Client: My target is a DinB family protein from Acidobacteriaceae: MTTAALTTEELLITTTLKSWEQWVGRTSQFFDSLSDEQMLTEIAPGKNRPVYLLGHLLVVNDAIIPQLRLGEPNHADLRETFLDQPDRSDAKLPPLAELRQNWKDLNVRLTTLFAQLTPVEWLERHALVSEEDFAKEPHRNRLAIFLSRVSHTAYHLGQLRLQPK

My starting binder is this nanobody: QVQLQESGGGLVQAGGSLRLSCTASGRTSDLSVMGWFRQAPGKDREFVAAIYLANGATDNAGSVKGRFTISRDNAKNTVYLQMNSLKPEDTAVYYCAATELIMLLRADRFQYWGQGTQVTVSS

Backbone model:
Amino acid sequence: MTTAALTTEELLITTTLKSWEQWVGRTSQFFDSLSDEQMLTEIAPGKNRPVYLLGHLLVVNDAIIPQLRLGEPNHADLRETFLDQPDRSDAKLPPLAELRQNWKDLNVRLTTLFAQLTPVEWLERHALVSEEDFAKEPHRNRLAIFLSRVSHTAYHLGQLRLQPK
Amino acid sequence: QVQLQESGGGLVQAGGSLRLSCTASGRTSDLSVMGWFRQAPGKDREFVAAIYLANGATDNAGSVKGRFTISRDNAKNTVYLQMNSLKPEDTAVYYCAATELIMLLRADRFQYWGQGTQVTVSS
């Protein structure tokens, strides 16, 4: 069996996917390091709690699936609590253990979905741009959404790390 | 730089089970995916199952879904293929394979290969 040479496009995509694995992995490790009490304590006075940011990342990254035109979201019912509304200490939340497990399951699901795309498919339009607009603005593709979500995950990890230990 | 060593093949009756093991050694820290391919006589190698080493995500070919399960040890150096409800059409040489790439589960994207282990399923 002869392994085919890696194309430039395949290298670019793999490099990008390894970055996503790194930042999601770091974020997951950080959440795993927090006790349930810490998850429910504001990062700083007047700021979000880690539990809110966990649910927020869950909802936002779950939405990658339909935005990349790869299927339906699993957690659309959590949008109001973790995206449309700010963090509120009196909000009814799903059990923290469920949020933790749903985050892990989502990242497993996203790994297999991303691996299915060829480099050409990564450059196809995302769901939020029409075919007409995409013809004029081809940078509005799946990869653009993906990179935005890597940056967003890293941004919130930065917020989480402000929490006193 | 990566060596793969398979074990666990053999002869089994239809409906039976086997567990294959593959241990990676050498420069394994850059591996992203380990998995299994199989090749029946006169046919091309076909994908069976893979595990993504960063988070344990798995993918299985449709023909073995629900019957075969891929897993790994905690050190991520050994992967296992649990094969249940075996059928005569599962008869093949099973190859462990590994790659540093995170895309497409095709044989030509896997950089490292084991020697293969025969699995024979009798009627």
């Amino acid at each position: 069996m002869t392994t085919a040479a890696l194309t430039t496009e395949e290298l670019l995509i793999t490099t990008t996917l390894k970055s996503w694995e790194q930042w999601v992995g770091r974020t997951s490790q950080f959440f795993d390091s927090l006790s349930d009490e810490q998850m429910l304590t504001e990062i700083a006075p007047g700021k979000n709690r880690p539990v809110y940011l966990l649910g927020h990342l869950l909802v936002v990254n779950d939405a990658i699936i339909p935005q990349l035109r790869l299927g339906e979201p699993n957690h659309a019912d959590l949008r109001e609590t973790f995206l449309d509304q700010p963090d509120r200490s009196d909000a009814k939340l799903p059990p923290l253990a469920e949020l933790r497990q749903n985050w892990k399951d989502l990242n497993v699901r996203l790994t297999t979905l991303f691996a299915q795309l060829t480099p050409v498919e990564w450059l196809e339009r995302h769901a939020l741009v029409s075919e007409e607009d995409f013809a004029k603005e081809p940078h509005r593709n799946r990869l653009a959404i993906f990179l935005s979500r890597v940056s967003h995950t890293a941004y919130h990890l930065g917020q989480l790390r402000l929490q006193p230990k | 730089q990566v060596q793969l060593q398979e074990s666990g093949g053999g002869l089994v009756q239809a409906g039976g089970s086997l567990r294959l093991s593959c241990t990676a050694s050498g420069r394994t820290s850059d591996l992203s995916v380990m998995g299994w391919f199989r090749q029946a006589p006169g046919k091309d190698r076909e994908f069976v199952a893979a595990i993504y080493l960063a988070n344990g995500a798995t993918d299985n070919a449709g023909s073995v879904k629900g019957r075969f399960t891929i897993s790994r040890d905690n050190a991520k150096n050994t992967v296992y293929l649990q094969m249940n409800s075996l059928k005569p059409e599962d008869t093949a040489v099973y190859y462990c394979a590994a790659t540093e790439l995170i895309m497409l589960l095709r044989a030509d994207r896997f950089q490292y290969w084991g020697q293969g282990t025969q699995v024979t399923v009798s009627s």

How does it sit?

Consultant: Numbering each chain sequentially, CDR2 residues Y52, N55 and A57 gather around the target's helical T111. In CDR3, I102 rests against target L17, K18 and E21, L104 pairs backbones with target A115, and R109 forms a salt bridge with target E10. CDR1's S32 hydrogen-bonds to target K18, and the framework covers target M1. All structures and binding effects here are computed, not measured.

Client: So if I introduce D to Y at position 30 and D to T at 108, does binding go down?

Consultant: No, predicted binding holds steady. Position 30 only grazes target K18 either way, and T108 brushes target T3 as well as A4. Both seem peripheral, and the start remains the working design.

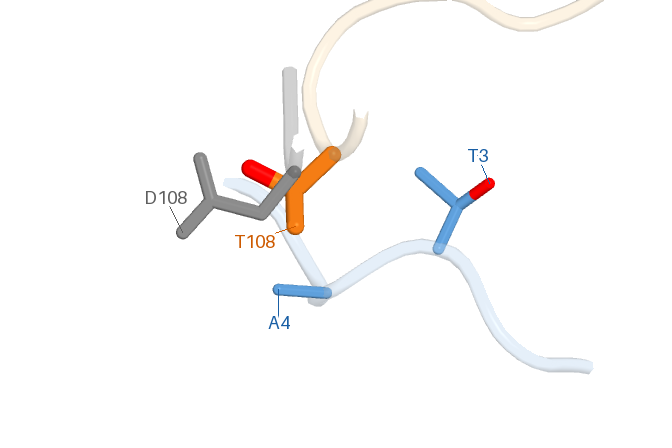
D to T at position 108 near target T3 and A4, with the old side chain gray, the new orange and the target blue. The close-ups each come from a single predicted structure, whose polar contacts are dashed; the description keeps to bonds found in a majority of the models.

Client: Do D to E at position 30 and Y to S at 52 strengthen or weaken the complex?

Consultant: They weaken it greatly in the prediction, leaving no reliable pose. Serine may be too small to replace the ring against target T111 and A115, though E30 could contribute.

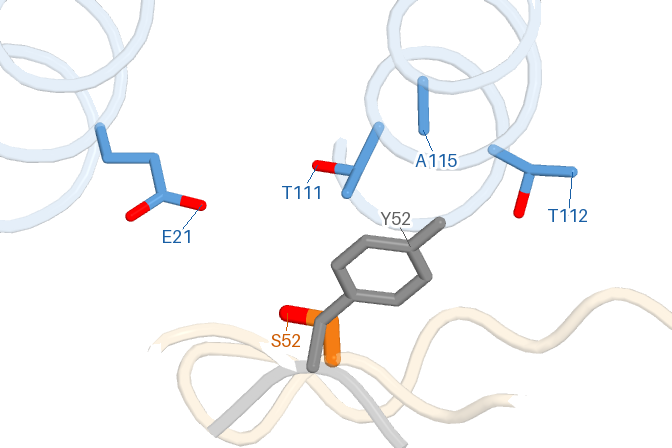
Y to S at position 52, with target T111 and A115.

Client: Tell me whether Y to K at position 52 with F to L at 110 binds better or worse than the working design.

Consultant: Far worse, by prediction, with no dependable placement. F110 hardly reaches target T3, so I suspect the charge lysine brings to the small, uncharged patch at target T111 and A115.

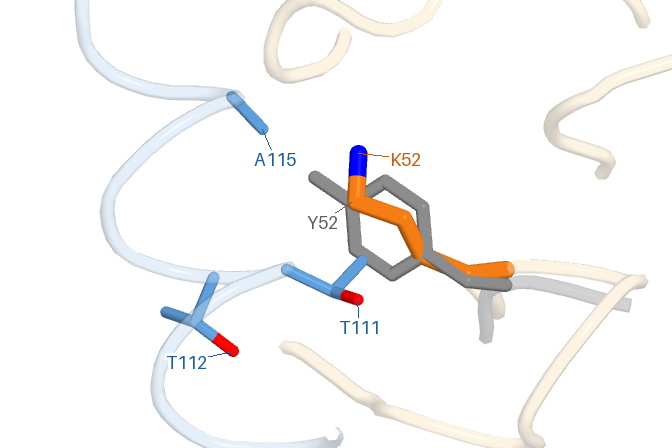
Y to K at position 52, with target T111 and A115.

Client: Tell me if N to Y at position 55 with R to Y at 109 compromises binding.

Consultant: Yes, predicted binding suffers badly, and the pose is uncertain. This removes both N55's hydrogen bonds to target N107 and T111 and R109's salt bridge, so I can't apportion blame.

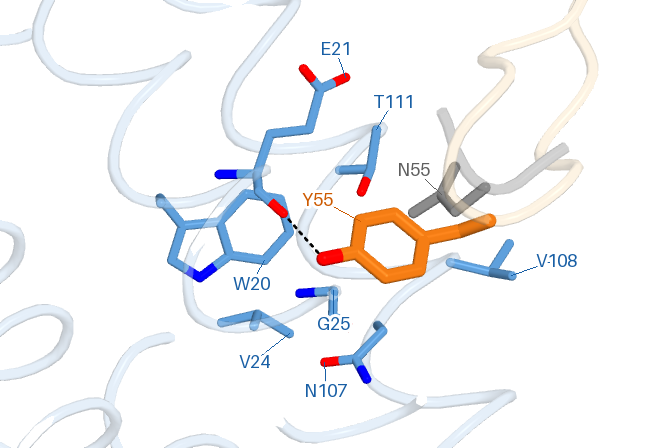
N to Y at position 55, with target W20, N107 and T111.

Client: Is the binder improved by S to K at position 32 and Y to I at 52?

Consultant: It appears not; modelled binding falls sharply, without a convincing pose. Lysine replaces a hydrogen-bond partner of target K18 with a like charge, while isoleucine may cover target A115 poorly.

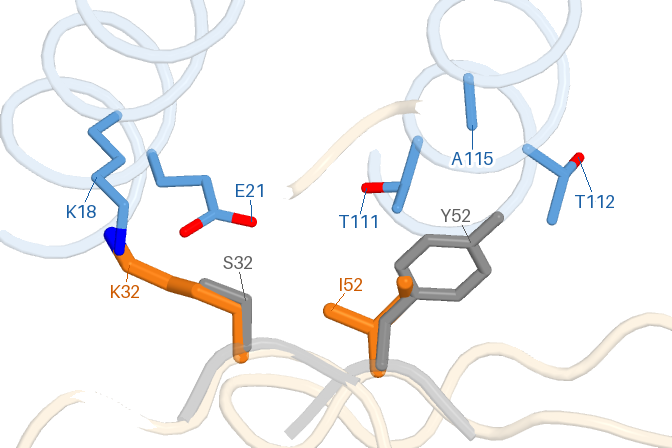
S to K at 32 and Y to I at 52, laid onto the earlier pose, with target K18, T111 and A115.

Client: If I introduce N to R at position 55 and D to Y at 108, does binding drop?

Consultant: Yes, a steep drop is predicted, and no pose is trustworthy. D108 only skims target A4, so the likelier trouble is a long, charged arginine where asparagine bonds to target N107 and T111.

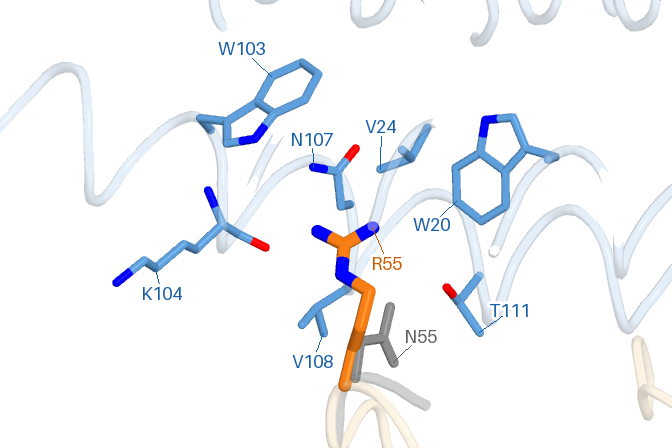
N to R at position 55, laid onto the earlier pose, with target K104, N107 and T111.

Client: Do V to T at position 33 and M to Y at 103 strengthen or weaken it?

Consultant: They are predicted to weaken it. Position 33 makes no lasting contact either way. M103 lies against target E10, I13 and P119, whereas Y103 meets target L17, E21 and A115. Its new hydrogen bond to E21 apparently doesn't compensate.

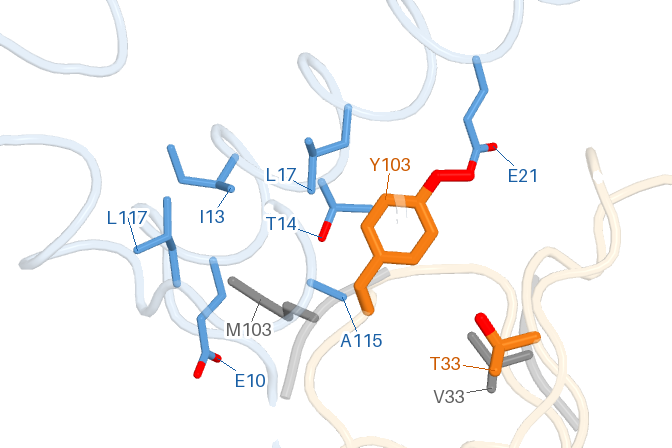
V to T at 33 and M to Y at 103, with target E10, L17 and E21.

Client: Is binding better or worse with R to Q at position 109 and F to N at 110?

Consultant: Much worse, as computed, with no credible pose. Neutral glutamine cannot keep the salt bridge to target E10, which plausibly matters more than F110's faint contact.

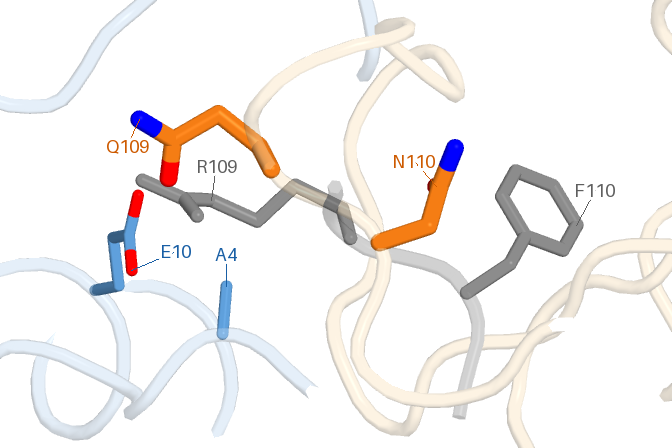
R to Q at 109 and F to N at 110, with target A4 and E10.

Client: Do Y to F at position 52 and A to S at 107 compromise binding?

Consultant: They don't; predicted binding strengthens, and this becomes the working design. F52 still covers target T111 and A115, suggesting the hydroxyl is dispensable. Position 107 makes no consistent contact, and binder E100 loses its backbone bond to target K18, so the contacts don't explain the gain.

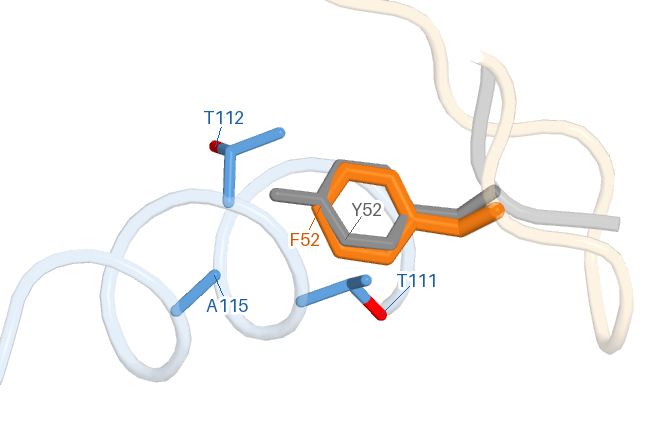
Y to F at position 52, with target T111 and A115.

Client: Is it improved by A to V at position 54 and N to M at 55?

Consultant: It appears so in the prediction, and both carry forward. Position 54 stays against target E21. M55 trades asparagine's hydrogen bonds for packing against target W20, E21, V24 and T111. A flexible, nonpolar chain may suit that partly greasy surface where tyrosine or arginine may not.

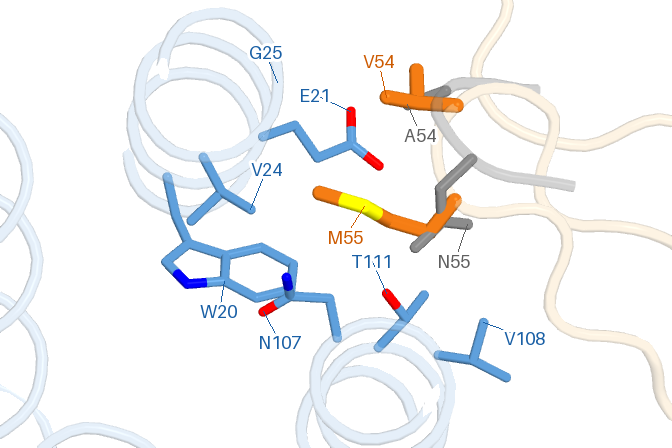
A to V at 54 and N to M at 55, with target W20, E21 and V24.

Client: So if I introduce F to V at position 52 and A to V at 57, does binding go down?

Consultant: No, it is expected to hold, and the working design stays. V52 keeps target T111 but loses A115, which binder L104 picks up, and V57 adds target T112. Neighbors can apparently make up for the ring.

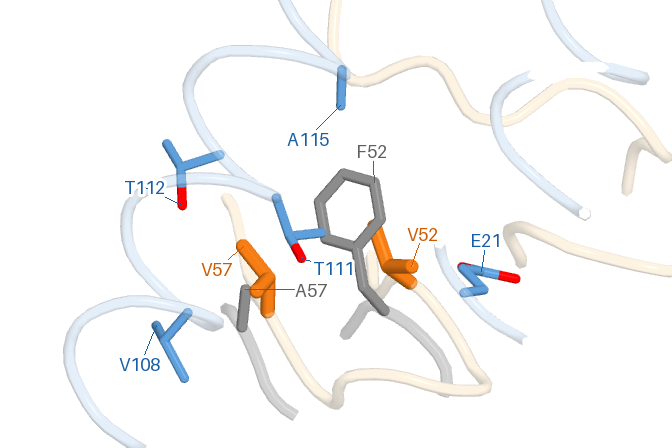
F to V at 52 and A to V at 57, with target T111, T112 and A115.

Client: Do F to P at position 52 and F to L at 110 strengthen or weaken the complex?

Consultant: They weaken the modelled complex severely, and the binder shifts. P52 exchanges target A115 for V108, binder A57 leaves target T111, and L110 loses a marginal contact. Proline's constrained backbone may distort CDR2.

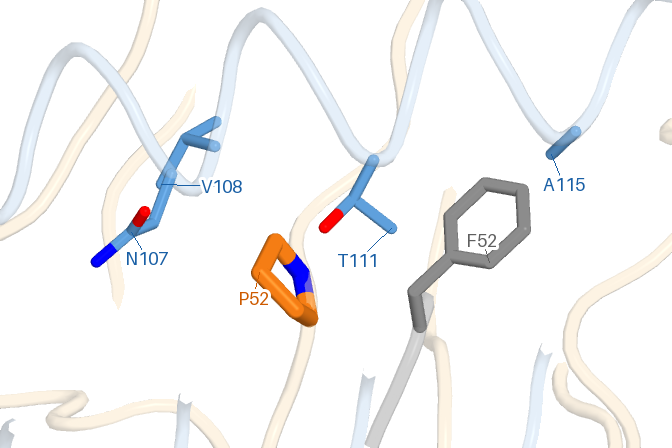
F to P at position 52, with target V108, T111 and A115.

Client: Is F to P at position 52 with L to I at 101 better or worse?

Consultant: Far worse, computationally. I101 keeps target L6, but the pose moves again: P52 leaves target A115 and binder M55 loses target W20. Proline is the shared suspect.

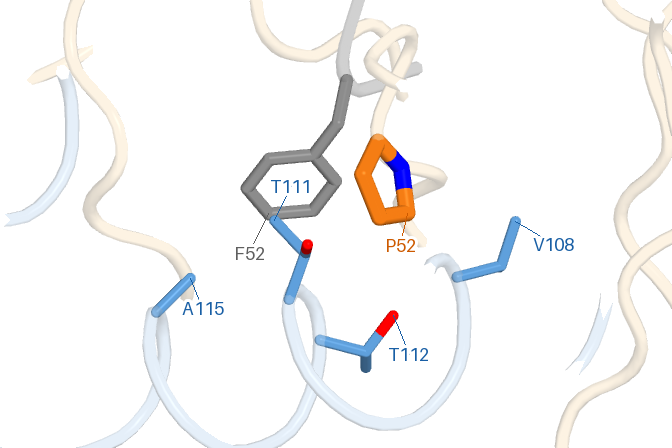
F to P at position 52, with target V108, T111 and T112.

Client: Tell me if E to Y at position 100 with D to A at 108 compromises binding.

Consultant: No, predicted binding is intact, though no better, so neither is kept. Y100 gains a backbone hydrogen bond to target K18, while A108 loses one to target A4, perhaps an even trade.

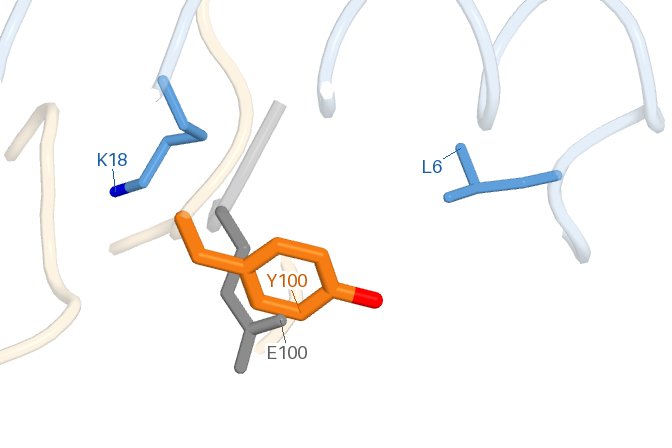
E to Y at position 100, with target L6 and K18.

Client: Is the binder improved by M to Y at position 103 and F to T at 110?

Consultant: It appears so, with a large predicted gain, making this the working design. Position 103 leaves target E10 and I13 for L117 and T118. T110 pairs backbones with target A4, and binder W113 bonds to target T2's backbone. Smaller threonine may let the target's N-terminal segment settle closer. Y103 sits differently in the earlier, weaker design, so context seems to matter.

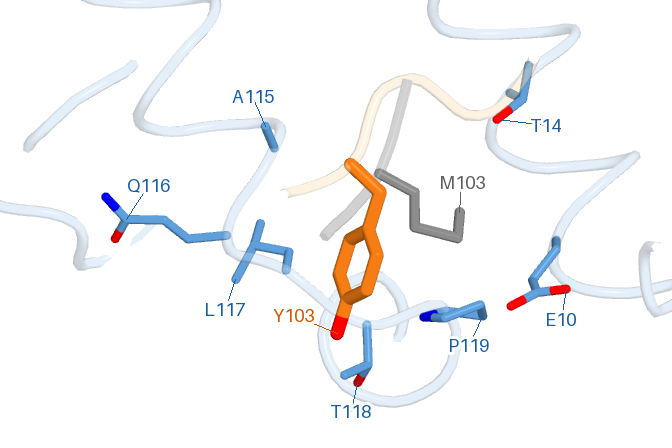
M to Y at position 103, with target E10, L117 and T118.

Client: If I introduce V to Y at position 54 and I to T at 102, does binding fall?

Consultant: Yes, heavily in the prediction. Y54 adds target G25, but T102 loses packing against target K18 and E21 and the backbone bond to T14. Binder Y103 also leaves target L117 and T118. Threonine is probably too short and polar to replace isoleucine here.

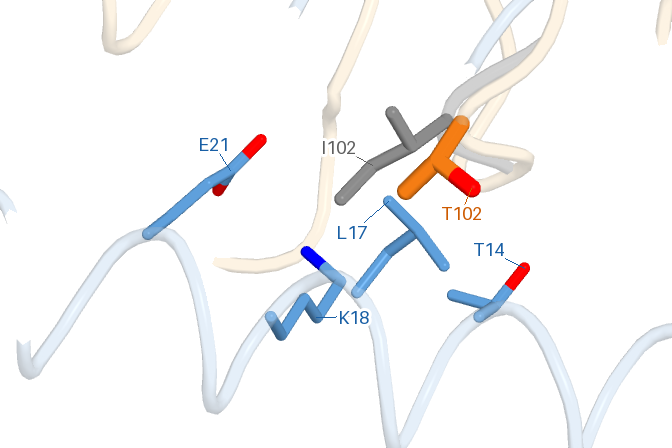
I to T at position 102, with target T14, L17, K18 and E21.

Client: Do S to L at position 107 and D to F at 108 strengthen or weaken it?

Consultant: Neither, by prediction, so they aren't kept. Both go from slight contacts to packing against target Q116, and F108 also reaches target T118. Binder Y103 loses target L117 and T118, however, so contacts seem merely redistributed.

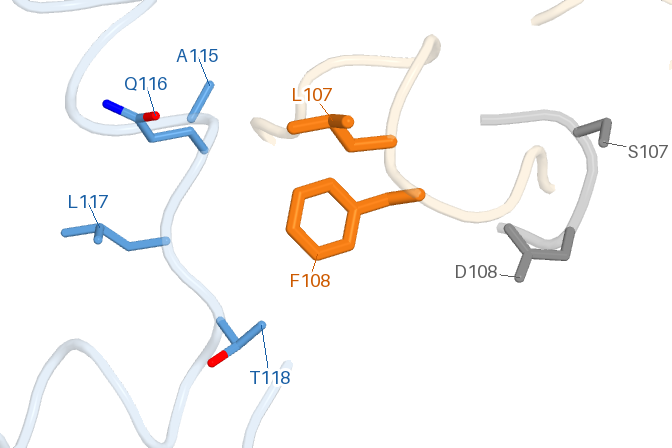
S to L at 107 and D to F at 108, with the old binder laid onto the new pose, by target Q116 and T118.

Client: Which design is best overall?

Consultant: The one whose mutations give F52, V54, M55, Y103, S107 and T110, predicted to bind far better than the start: QVQLQESGGGLVQAGGSLRLSCTASGRTSDLSVMGWFRQAPGKDREFVAAIFLVMGATDNAGSVKGRFTISRDNAKNTVYLQMNSLKPEDTAVYYCAATELIYLLRSDRTQYWGQGTQVTVSS

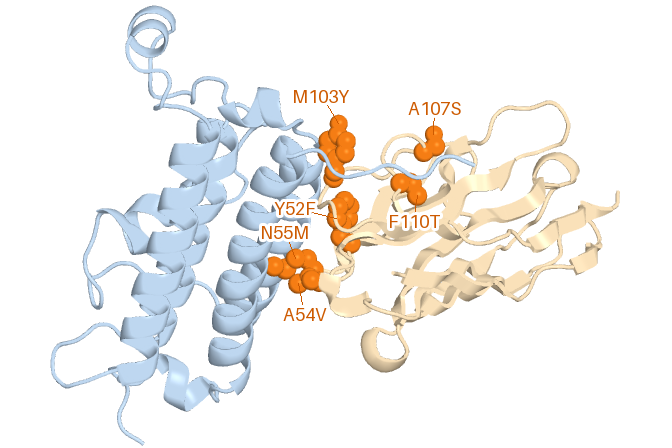
The final complex, target pale blue and binder pale orange, with changed side chains as orange spheres.

Client: What does this target want from a binder?

Consultant: The predictions favor nonpolar CDR2 packing: phenylalanine at 52 over target T111 and A115, and methionine at 55 against target W20 and V24. In CDR3 they favor isoleucine at 102 against target L17 and K18, L104 by target A115, and arginine at 109 opposite target E10. Tyrosine at 103 and threonine at 110 work as a pair, reaching target L117, T118 and A4.

They disfavor proline, serine or lysine at binder position 52, tyrosine or arginine at 55, lysine at 32, threonine at 102 and losing the charge at 109. Mutations come in pairs throughout, so each single-residue preference is an inference.